# Antibody mutations against an archaeal UPF0033 protein

The target is a UPF0033 domain-containing protein from unclassified Euryarchaeota; the sequence shown may be just one domain of it.

Target sequence: MSKVRRVDVLGFYCPVPVHEARRALNEMKEGEILEVISDDPETLHDIPALVARLNITLESVTENAGEFTFRLKNSEGKK

The site spans a helix, the neighbouring strands and loops, and the charged C-terminal tail. The binder is an antibody Fv, with each chain numbered sequentially as shown.

Starting design: VH: QVQLQQSGAELVRAGSSVKMSCKASGYTFTSRAMNWVKQRPGQGLEWIGYIDPRDGSASYNEKFKGKTTLTVDRSSSTAYMQLRSLTSEDAAVYFCARSEYDEDDGLKKGLASWGQGTTLTVSS VL: DIQMTQTTSSLSASLGDRVTISCRASQDIAKALNWYQQKPDGTVKLLIYYADNLQSGVPSRFSGSGSGTDYSLTISNLEHEDIATYFCQQILIVPWTFGGGTKLEIK

Here is the predicted structure of the unmutated complex.
Amino acid sequence: MSKVRRVDVLGFYCPVPVHEARRALNEMKEGEILEVISDDPETLHDIPALVARLNITLESVTENAGEFTFRLKNSEGKK
Amino acid sequence: QVQLQQSGAELVRAGSSVKMSCKASGYTFTSRAMNWVKQRPGQGLEWIGYIDPRDGSASYNEKFKGKTTLTVDRSSSTAYMQLRSLTSEDAAVYFCARSEYDEDDGLKKGLASWGQGTTLTVSS
Amino acid sequence: DIQMTQTTSSLSASLGDRVTISCRASQDIAKALNWYQQKPDGTVKLLIYYADNLQSGVPSRFSGSGSGTDYSLTISNLEHEDIATYFCQQILIVPWTFGGGTKLEIK
């Protein structure tokens, strides 16, 4: 069963959320699901743009009361 | 050389199911996800989903979740797609395509290797 | 879902011409955009990935450009082998949607 890991960066602003997301993405293992939770609106552009350069799937971006959840999956393949 | 050999054309009655295959060779089958793409004349190309051959987990276009099931047989390096409850809207050419990335810089490349396609015809 | 629009469904040009095929996304896709060529026999190959990177083995007369919502594929010095349909695809977020295609004919 896939592990789900959450990275909570609520209350932080650029560049901290993107840097923390990048760190977590670089550490993602095969089959892992990562949920990044942010309330910085700039992450709506920055996190998808970062993920688009990686073999990581962005499955959804959801918003609830100003909090954004980015659901990421490591299932496209790695060396 | 990466090769994706798809199963032959299918003629199937509406209401029934079909399962088509994509046999991979020339690379380690578990190293890359296998995607499926539908092409209807006038509708263009539609991404159906991909399957991770390591653990069999899939990521689907929501439009196809109730219609399709993606599976793999690792021992034969073969990916499968099953379509259920066939209608005339399912008549199309279906491609398998391997996800790819650039080994030097790690950039995601999308679908670099494609099978030849399987034509599905649905009879009433 | 992100809609990808190729407003030109068919295009006619002469050998040696330069043509540009456009693709527009319904939202910013941060250059997460591929171009594919489908030959008349149905075979498909990747031409350009991440908006402007040339896939290995693709002639340098193909190039891609764009950012945000607007992208284009340029083919220089058209040859007979370029008769095909060209599709863009976004890979920013699932589902990875394609444009409707642009059919190129050589007159």

All structures and outcomes here come from computation, and none from experiment. Each step mutates the current lead, the best design so far, and is compared with it. Binder residues are marked heavy-chain or light-chain; unmarked residues belong to the target.

## Step 1: heavy-chain D52Q + light-chain Y50Q

What happens with glutamine in both CDR-H2 and CDR-L2? The variant is predicted to bind far more weakly. In the starting design, heavy-chain D52 rests against S75 and light-chain Y50 against R53. The variant has no reliable modelled placement, so its contacts cannot separate the two mutations.

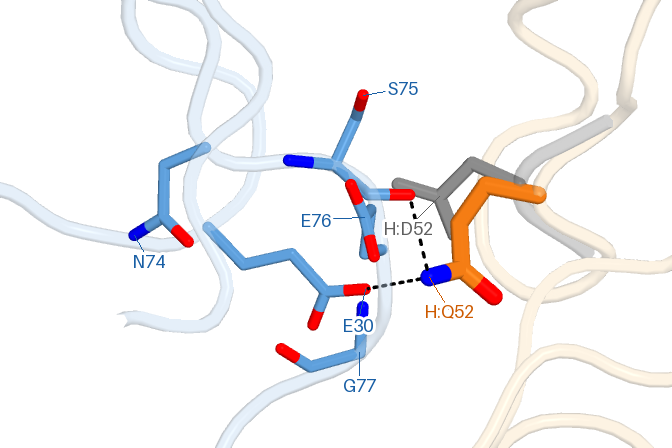
Heavy-chain D52Q near target E30, S75 and E76, with the old side chain gray, the new one orange and target residues blue. Each close-up shows one of several predicted models, with close polar atoms joined by dashes; the description keeps to bonds found in a majority of the models.

## Step 2: heavy-chain Y50R + Y101W

How do arginine in CDR-H2 and tryptophan in CDR-H3 fare? Together they bring a large predicted loss. Heavy-chain Y50 hydrogen-bonds to T57 and lies against T57, S75 and E76; arginine keeps that bond and adds salt bridges to E59 and E76. Tryptophan retains the tyrosine's contact with N55 and reaches G77 through K79. These richer contacts leave the loss unexplained.

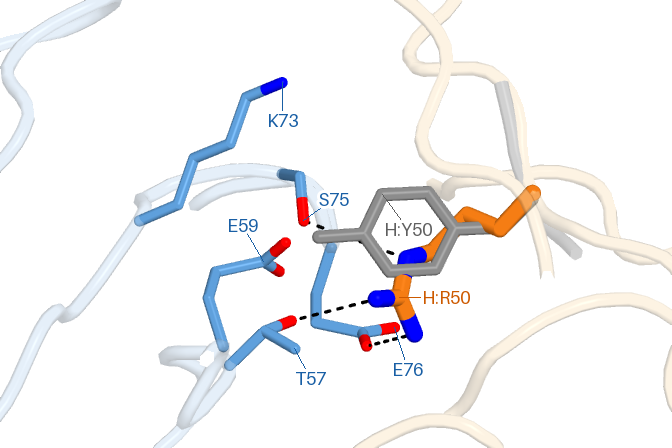
Heavy-chain Y50R with target T57, E59, S75 and E76.

## Step 3: heavy-chain A33T + Y50L

What about threonine in CDR-H1 with leucine in CDR-H2? The pair is predicted to destabilize the complex greatly. Threonine still touches E76 but lacks the alanine's backbone hydrogen bond to it. Leucine, shorter than tyrosine and without a hydroxyl, gives up T57 and only grazes S75. Either loss could contribute.

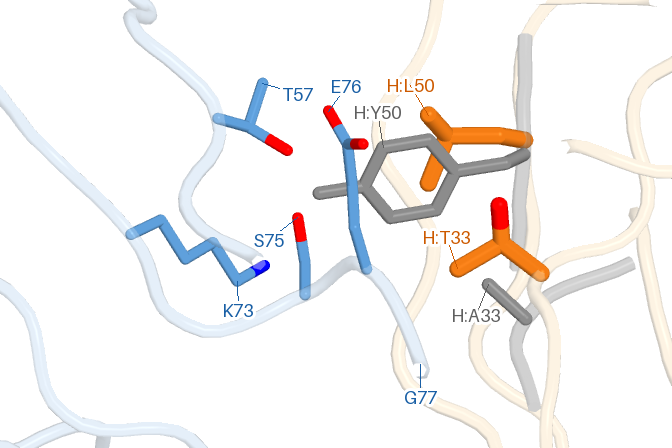
Heavy-chain A33T + Y50L with target T57, S75 and E76.

## Step 4: heavy-chain L107D + K108Y

What follows from changing two adjacent CDR-H3 residues? The variant underperforms badly in silico. In the lead, heavy-chain L107 lies against R53, while heavy-chain K108 contacts L54 and forms a salt bridge with E76. The mutations remove a hydrophobic side chain and a positive charge, and no dependable binding arrangement emerges.

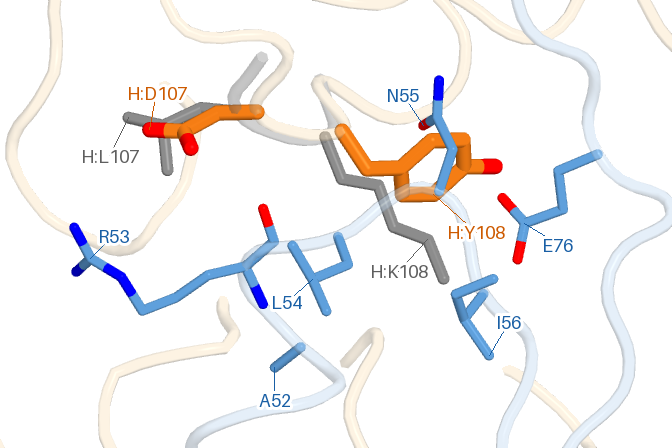
Heavy-chain L107D + K108Y laid onto the earlier design's pose, with target R53, L54 and E76.

## Step 5: light-chain I93Q

How does a polar side chain do at this CDR-L3 position? The predicted loss is large. Isoleucine sits against L58 and S60 on a target strand, whereas the glutamine variant cannot be placed with confidence. This suggests that the patch around L58 prefers a nonpolar partner.

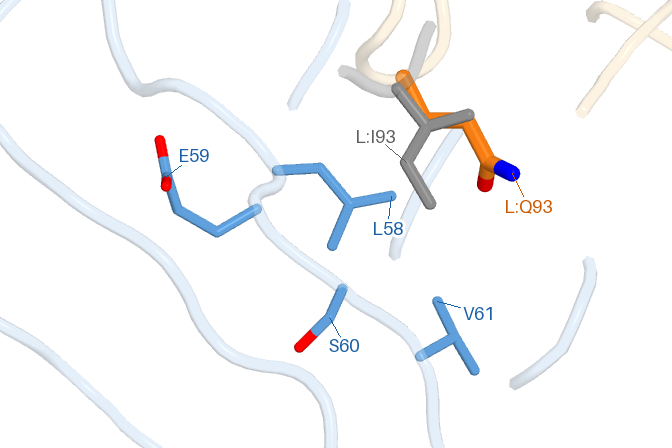
Light-chain I93Q with target L58, E59, S60 and V61.

## Step 6: heavy-chain S31I

What does a bulkier residue do in CDR-H1? Predicted binding is essentially unchanged, and the lead stays. Serine only brushes G77 and K78. With isoleucine, this position and heavy-chain R32 both hydrogen-bond to the K78 backbone. Neither bond uses the isoleucine side chain, which may be why its bulk adds little.

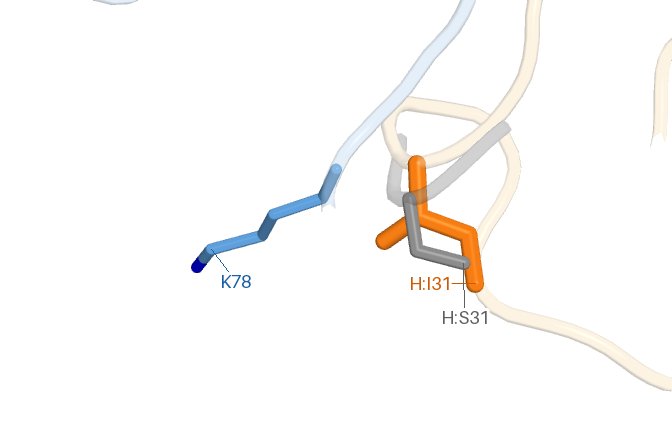
Heavy-chain S31I beside target K78.

## Step 7: heavy-chain K108L

What if this lysine alone becomes leucine? Binding is predicted to be much weaker, and the model yields no trustworthy pose. Leucine could in principle pack against L54, but it cannot pair with E76. The lysine's reach and charged tip therefore seem to matter.

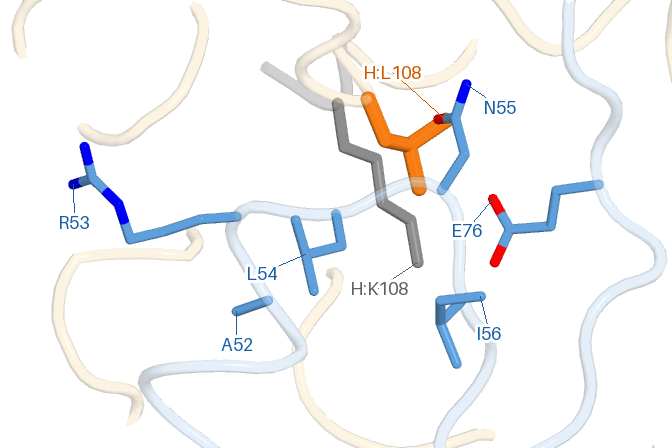
Heavy-chain K108L laid onto the earlier design's pose, with target R53, L54, I56 and E76.

## Step 8: heavy-chain R54G

What comes of removing a CDR-H2 side chain? The variant is predicted to bind more tightly and becomes the current lead. Arginine forms a salt bridge with E30 and a hydrogen bond to the N74 backbone. Glycine hardly meets E30, and heavy-chain D52 now sits near that like charge. The contacts do not explain the gain; extra room or loop flexibility is one possibility.

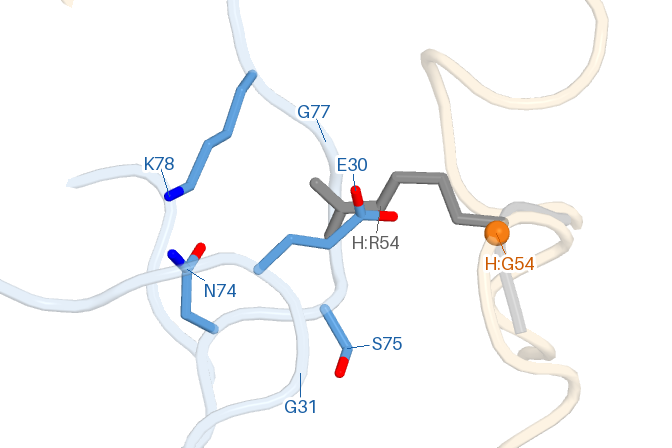
Heavy-chain R54G with target E30, G31, N74 and S75.

## Step 9: heavy-chain L107G + K108L

How does CDR-H3 respond to glycine followed by leucine? The mutations are predicted to destabilize the complex severely, and its geometry is left uncertain. In the lead, heavy-chain L107 covers R53, and heavy-chain K108 engages L54, the I56 backbone and E76. Since heavy-chain K108L alone caused a large predicted loss in step 7, the glycine's share is unknown.

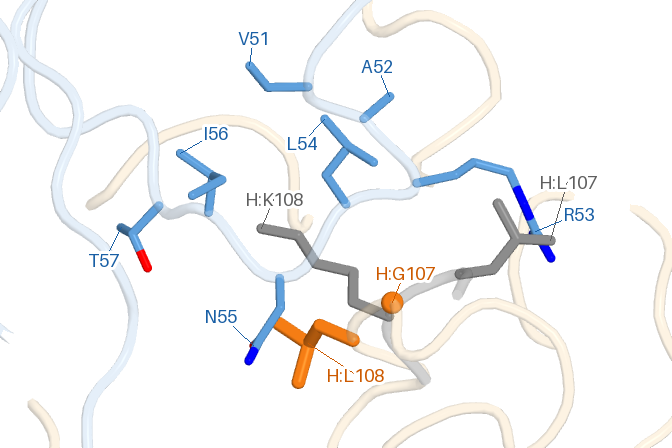
Heavy-chain L107G + K108L with target R53, L54 and I56.

## Step 10: light-chain L92N

What does asparagine do in place of this CDR-L3 leucine? It underperforms in silico. It keeps the leucine's contact with P48 and adds a hydrogen bond to that residue's backbone. However, heavy-chain K108 loses its salt bridge with E76, and light-chain I93 leaves S60. The new bond may come at the price of a shifted fit.

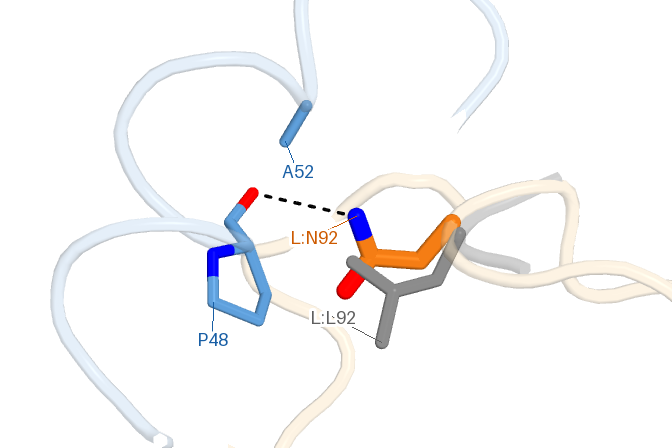
Light-chain L92N with target P48 and A52.

## Step 11: heavy-chain Y101R

What happens when this CDR-H3 ring gives way to a positive charge? The result is a large predicted loss. Tyrosine lies against N55, K78 and K79 and hydrogen-bonds to the backbone of both lysines. Arginine engages R53, L54 and N55 instead, while the light chain loses contacts with A49 and R53. A ring probably suits these basic surroundings better than another cation.

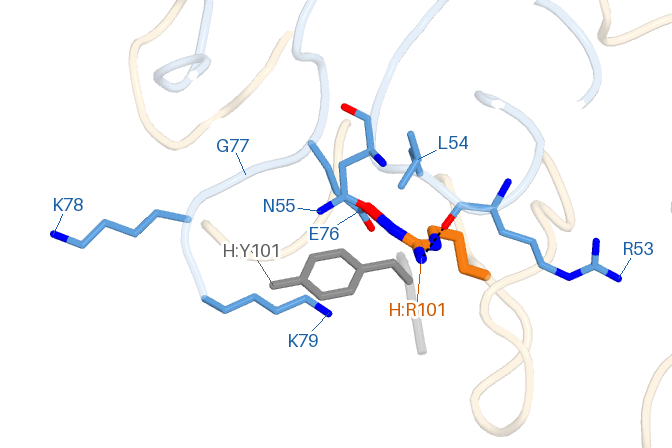
Heavy-chain Y101R with target R53, L54, N55, K78 and K79.

## Step 12: heavy-chain D105R

What does a charge reversal in CDR-H3 bring? It is predicted to stabilize the complex, and joins heavy-chain R54G in the current lead. Aspartate has no consistent target contact; the arginine's backbone hydrogen-bonds to R53. Heavy-chain K108 also gains a backbone bond with R53, heavy-chain Y101 meets L54, and light-chain D28 bonds to H45. The benefit may come from reseating the loop, as the arginine forms no salt bridge.

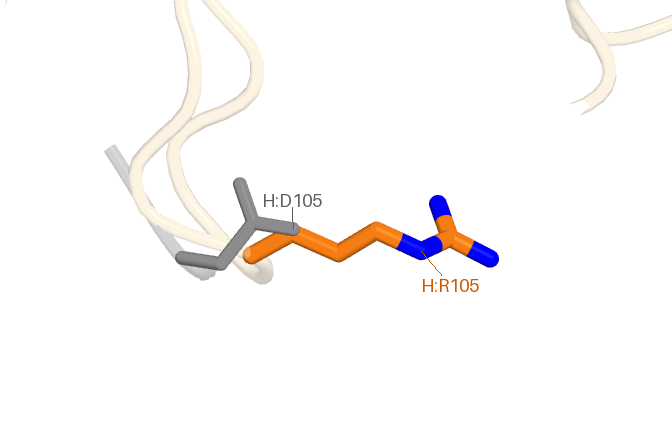
Heavy-chain D105R, with no target residue close enough to be drawn.

## Step 13: heavy-chain D52E + light-chain I93L

How do two conservative mutations fare? The variant is predicted to bind more weakly. Glutamate still touches S75 and escapes the aspartate's closeness to E30, while leucine keeps the isoleucine's contacts with L58 and S60. Yet CDR-H1 loses backbone hydrogen bonds with E76 and K78. That may explain the result, though neither mutation is isolated.

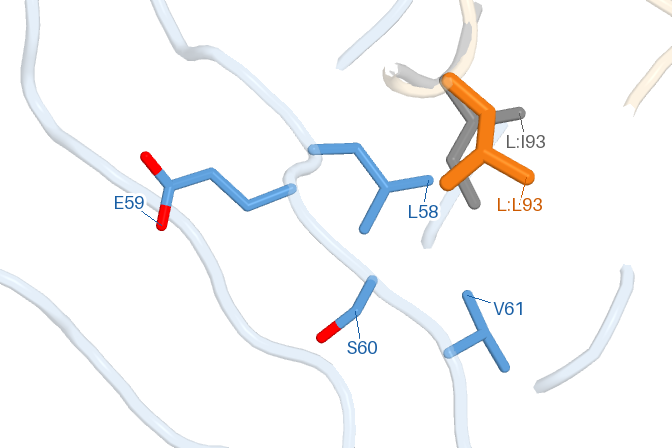
Light-chain I93L with target L58, E59, S60 and V61.

## Step 14: heavy-chain K108Y

What does tyrosine alone do here? The variant falls far behind the lead in silico. Lysine bonds to the backbones of R53 and I56 and pairs with E76. Tyrosine trades these for a backbone bond with A52 and contact with K79, and several CDR-H1 bonds to the tail disappear. As with leucine, an uncharged replacement seems unable to do the lysine's job.

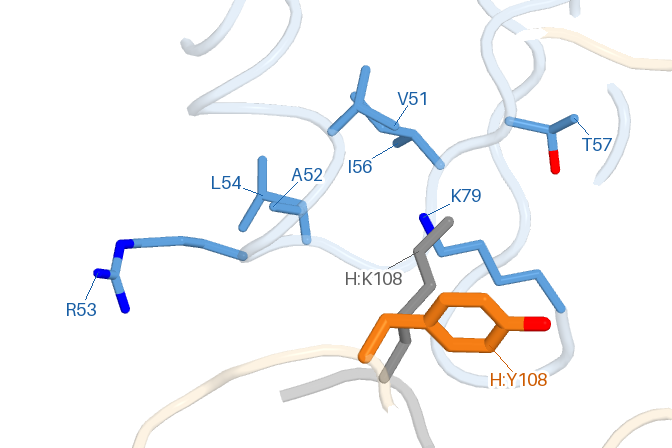
Heavy-chain K108Y with target A52, R53, I56 and K79.

## Step 15: heavy-chain Y101W

What is the effect of a larger aromatic ring by itself? It gives a predicted loss. Tryptophan lies against L54 and N55 just as tyrosine does, but heavy-chain R105 loses its backbone bond to R53. The extra bulk may nudge CDR-H3 out of position.

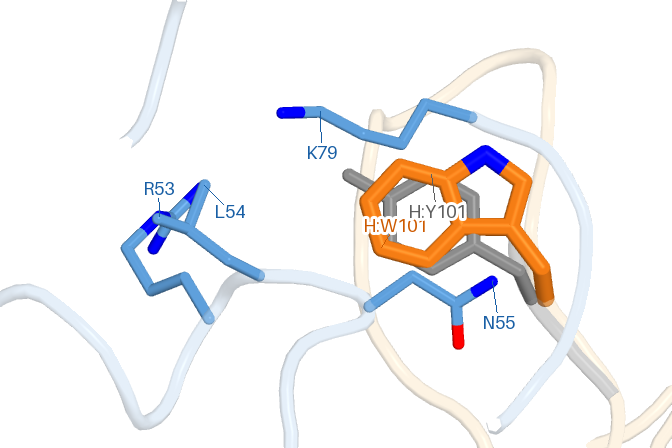
Heavy-chain Y101W with target R53, L54, N55 and K79.

## Step 16: heavy-chain A33Q + light-chain A30Y

What happens when alanines in CDR-H1 and CDR-L1 both grow? The pair outperforms the lead in silico, and both mutations are kept. Light-chain A30 touches only A49, whereas tyrosine covers H45, P48 and A49 and hydrogen-bonds to H45. Glutamine exchanges the heavy-chain alanine's E76 contacts for S75. Heavy-chain T28 and T30 gain contacts with the tail, while heavy-chain Y50 loses its T57 hydrogen bond. Broader helix coverage is a plausible reason, but the credit cannot be divided.

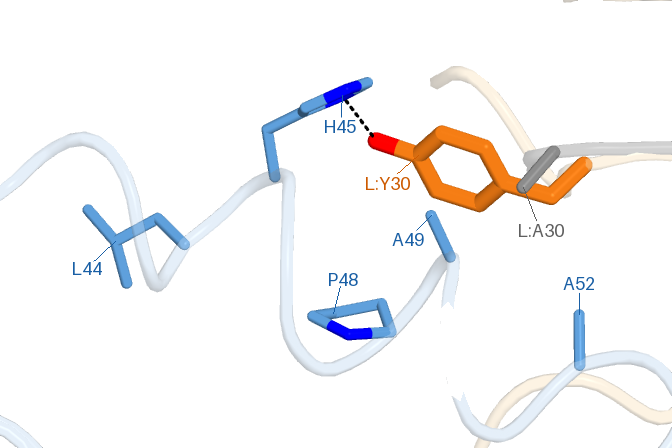
Light-chain A30Y with target H45, P48 and A49.

## Step 17: light-chain Y30I + I93T

How do two beta-branched replacements perform? Predicted binding is far weaker. Isoleucine retains P48 and A49 but loses the tyrosine's packing and hydrogen bond with H45. Threonine stays against L58 and bonds to its backbone, but gives up S60. Both reduce coverage of the target, and either could be responsible.

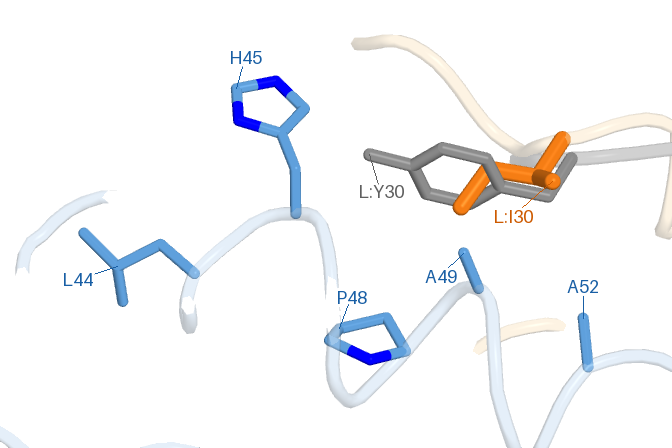
Light-chain Y30I with target H45, P48 and A49.

## The resulting design

The best design overall comes from step 16 and carries heavy-chain A33Q + R54G + D105R with light-chain A30Y. It is predicted to bind far more tightly than the start, with a confidently modelled interface.

Final design: VH: QVQLQQSGAELVRAGSSVKMSCKASGYTFTSRQMNWVKQRPGQGLEWIGYIDPGDGSASYNEKFKGKTTLTVDRSSSTAYMQLRSLTSEDAAVYFCARSEYDEDRGLKKGLASWGQGTTLTVSS VL: DIQMTQTTSSLSASLGDRVTISCRASQDIYKALNWYQQKPDGTVKLLIYYADNLQSGVPSRFSGSGSGTDYSLTISNLEHEDIATYFCQQILIVPWTFGGGTKLEIK

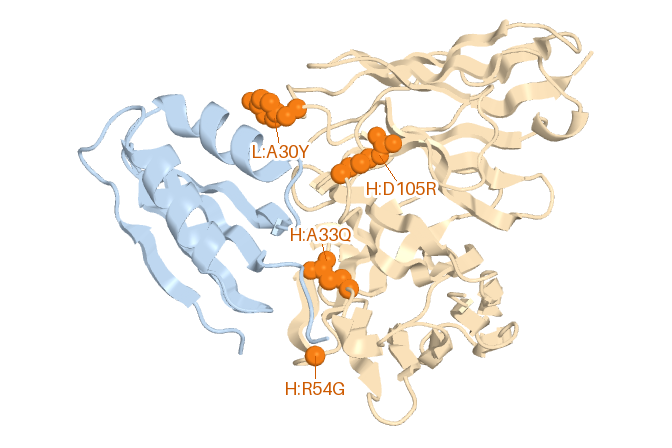
The whole final complex, with the target pale blue, the binder pale orange and side chains that differ from the start as orange spheres.

## What this target wants from a binder

Along the helix and adjoining strand, the predictions favor hydrophobic and aromatic cover from the light chain. Leucine at light-chain 92 meets P48 and A52, and isoleucine at light-chain 93 meets L58 and S60, beside a backbone bond from light-chain V94 to L58. Tyrosine at light-chain 30 reaches H45, although its benefit is seen only alongside glutamine at heavy-chain 33.

Around R53 through I56, they favor lysine at heavy-chain 108, tyrosine at heavy-chain 101 and arginine at heavy-chain 105. The lysine ends up against A52 and L54, bonded to the backbones of R53 and I56, while heavy-chain R32 pairs with E76. Heavy-chain L107 and light-chain Y50 pack against R53, and heavy-chain Y50 and D52 meet K73; none of these four is tested alone. CDR-H1 holds the tail largely through backbone bonds, and glycine is preferred to arginine at heavy-chain 54.

The predictions argue against leucine or tyrosine at heavy-chain 108, arginine or tryptophan at heavy-chain 101, and polar amides at light-chain 92 or 93. They also discourage judging a mutation by its own new hydrogen bonds or salt bridges, since the fit of the surrounding loops appears to matter as well.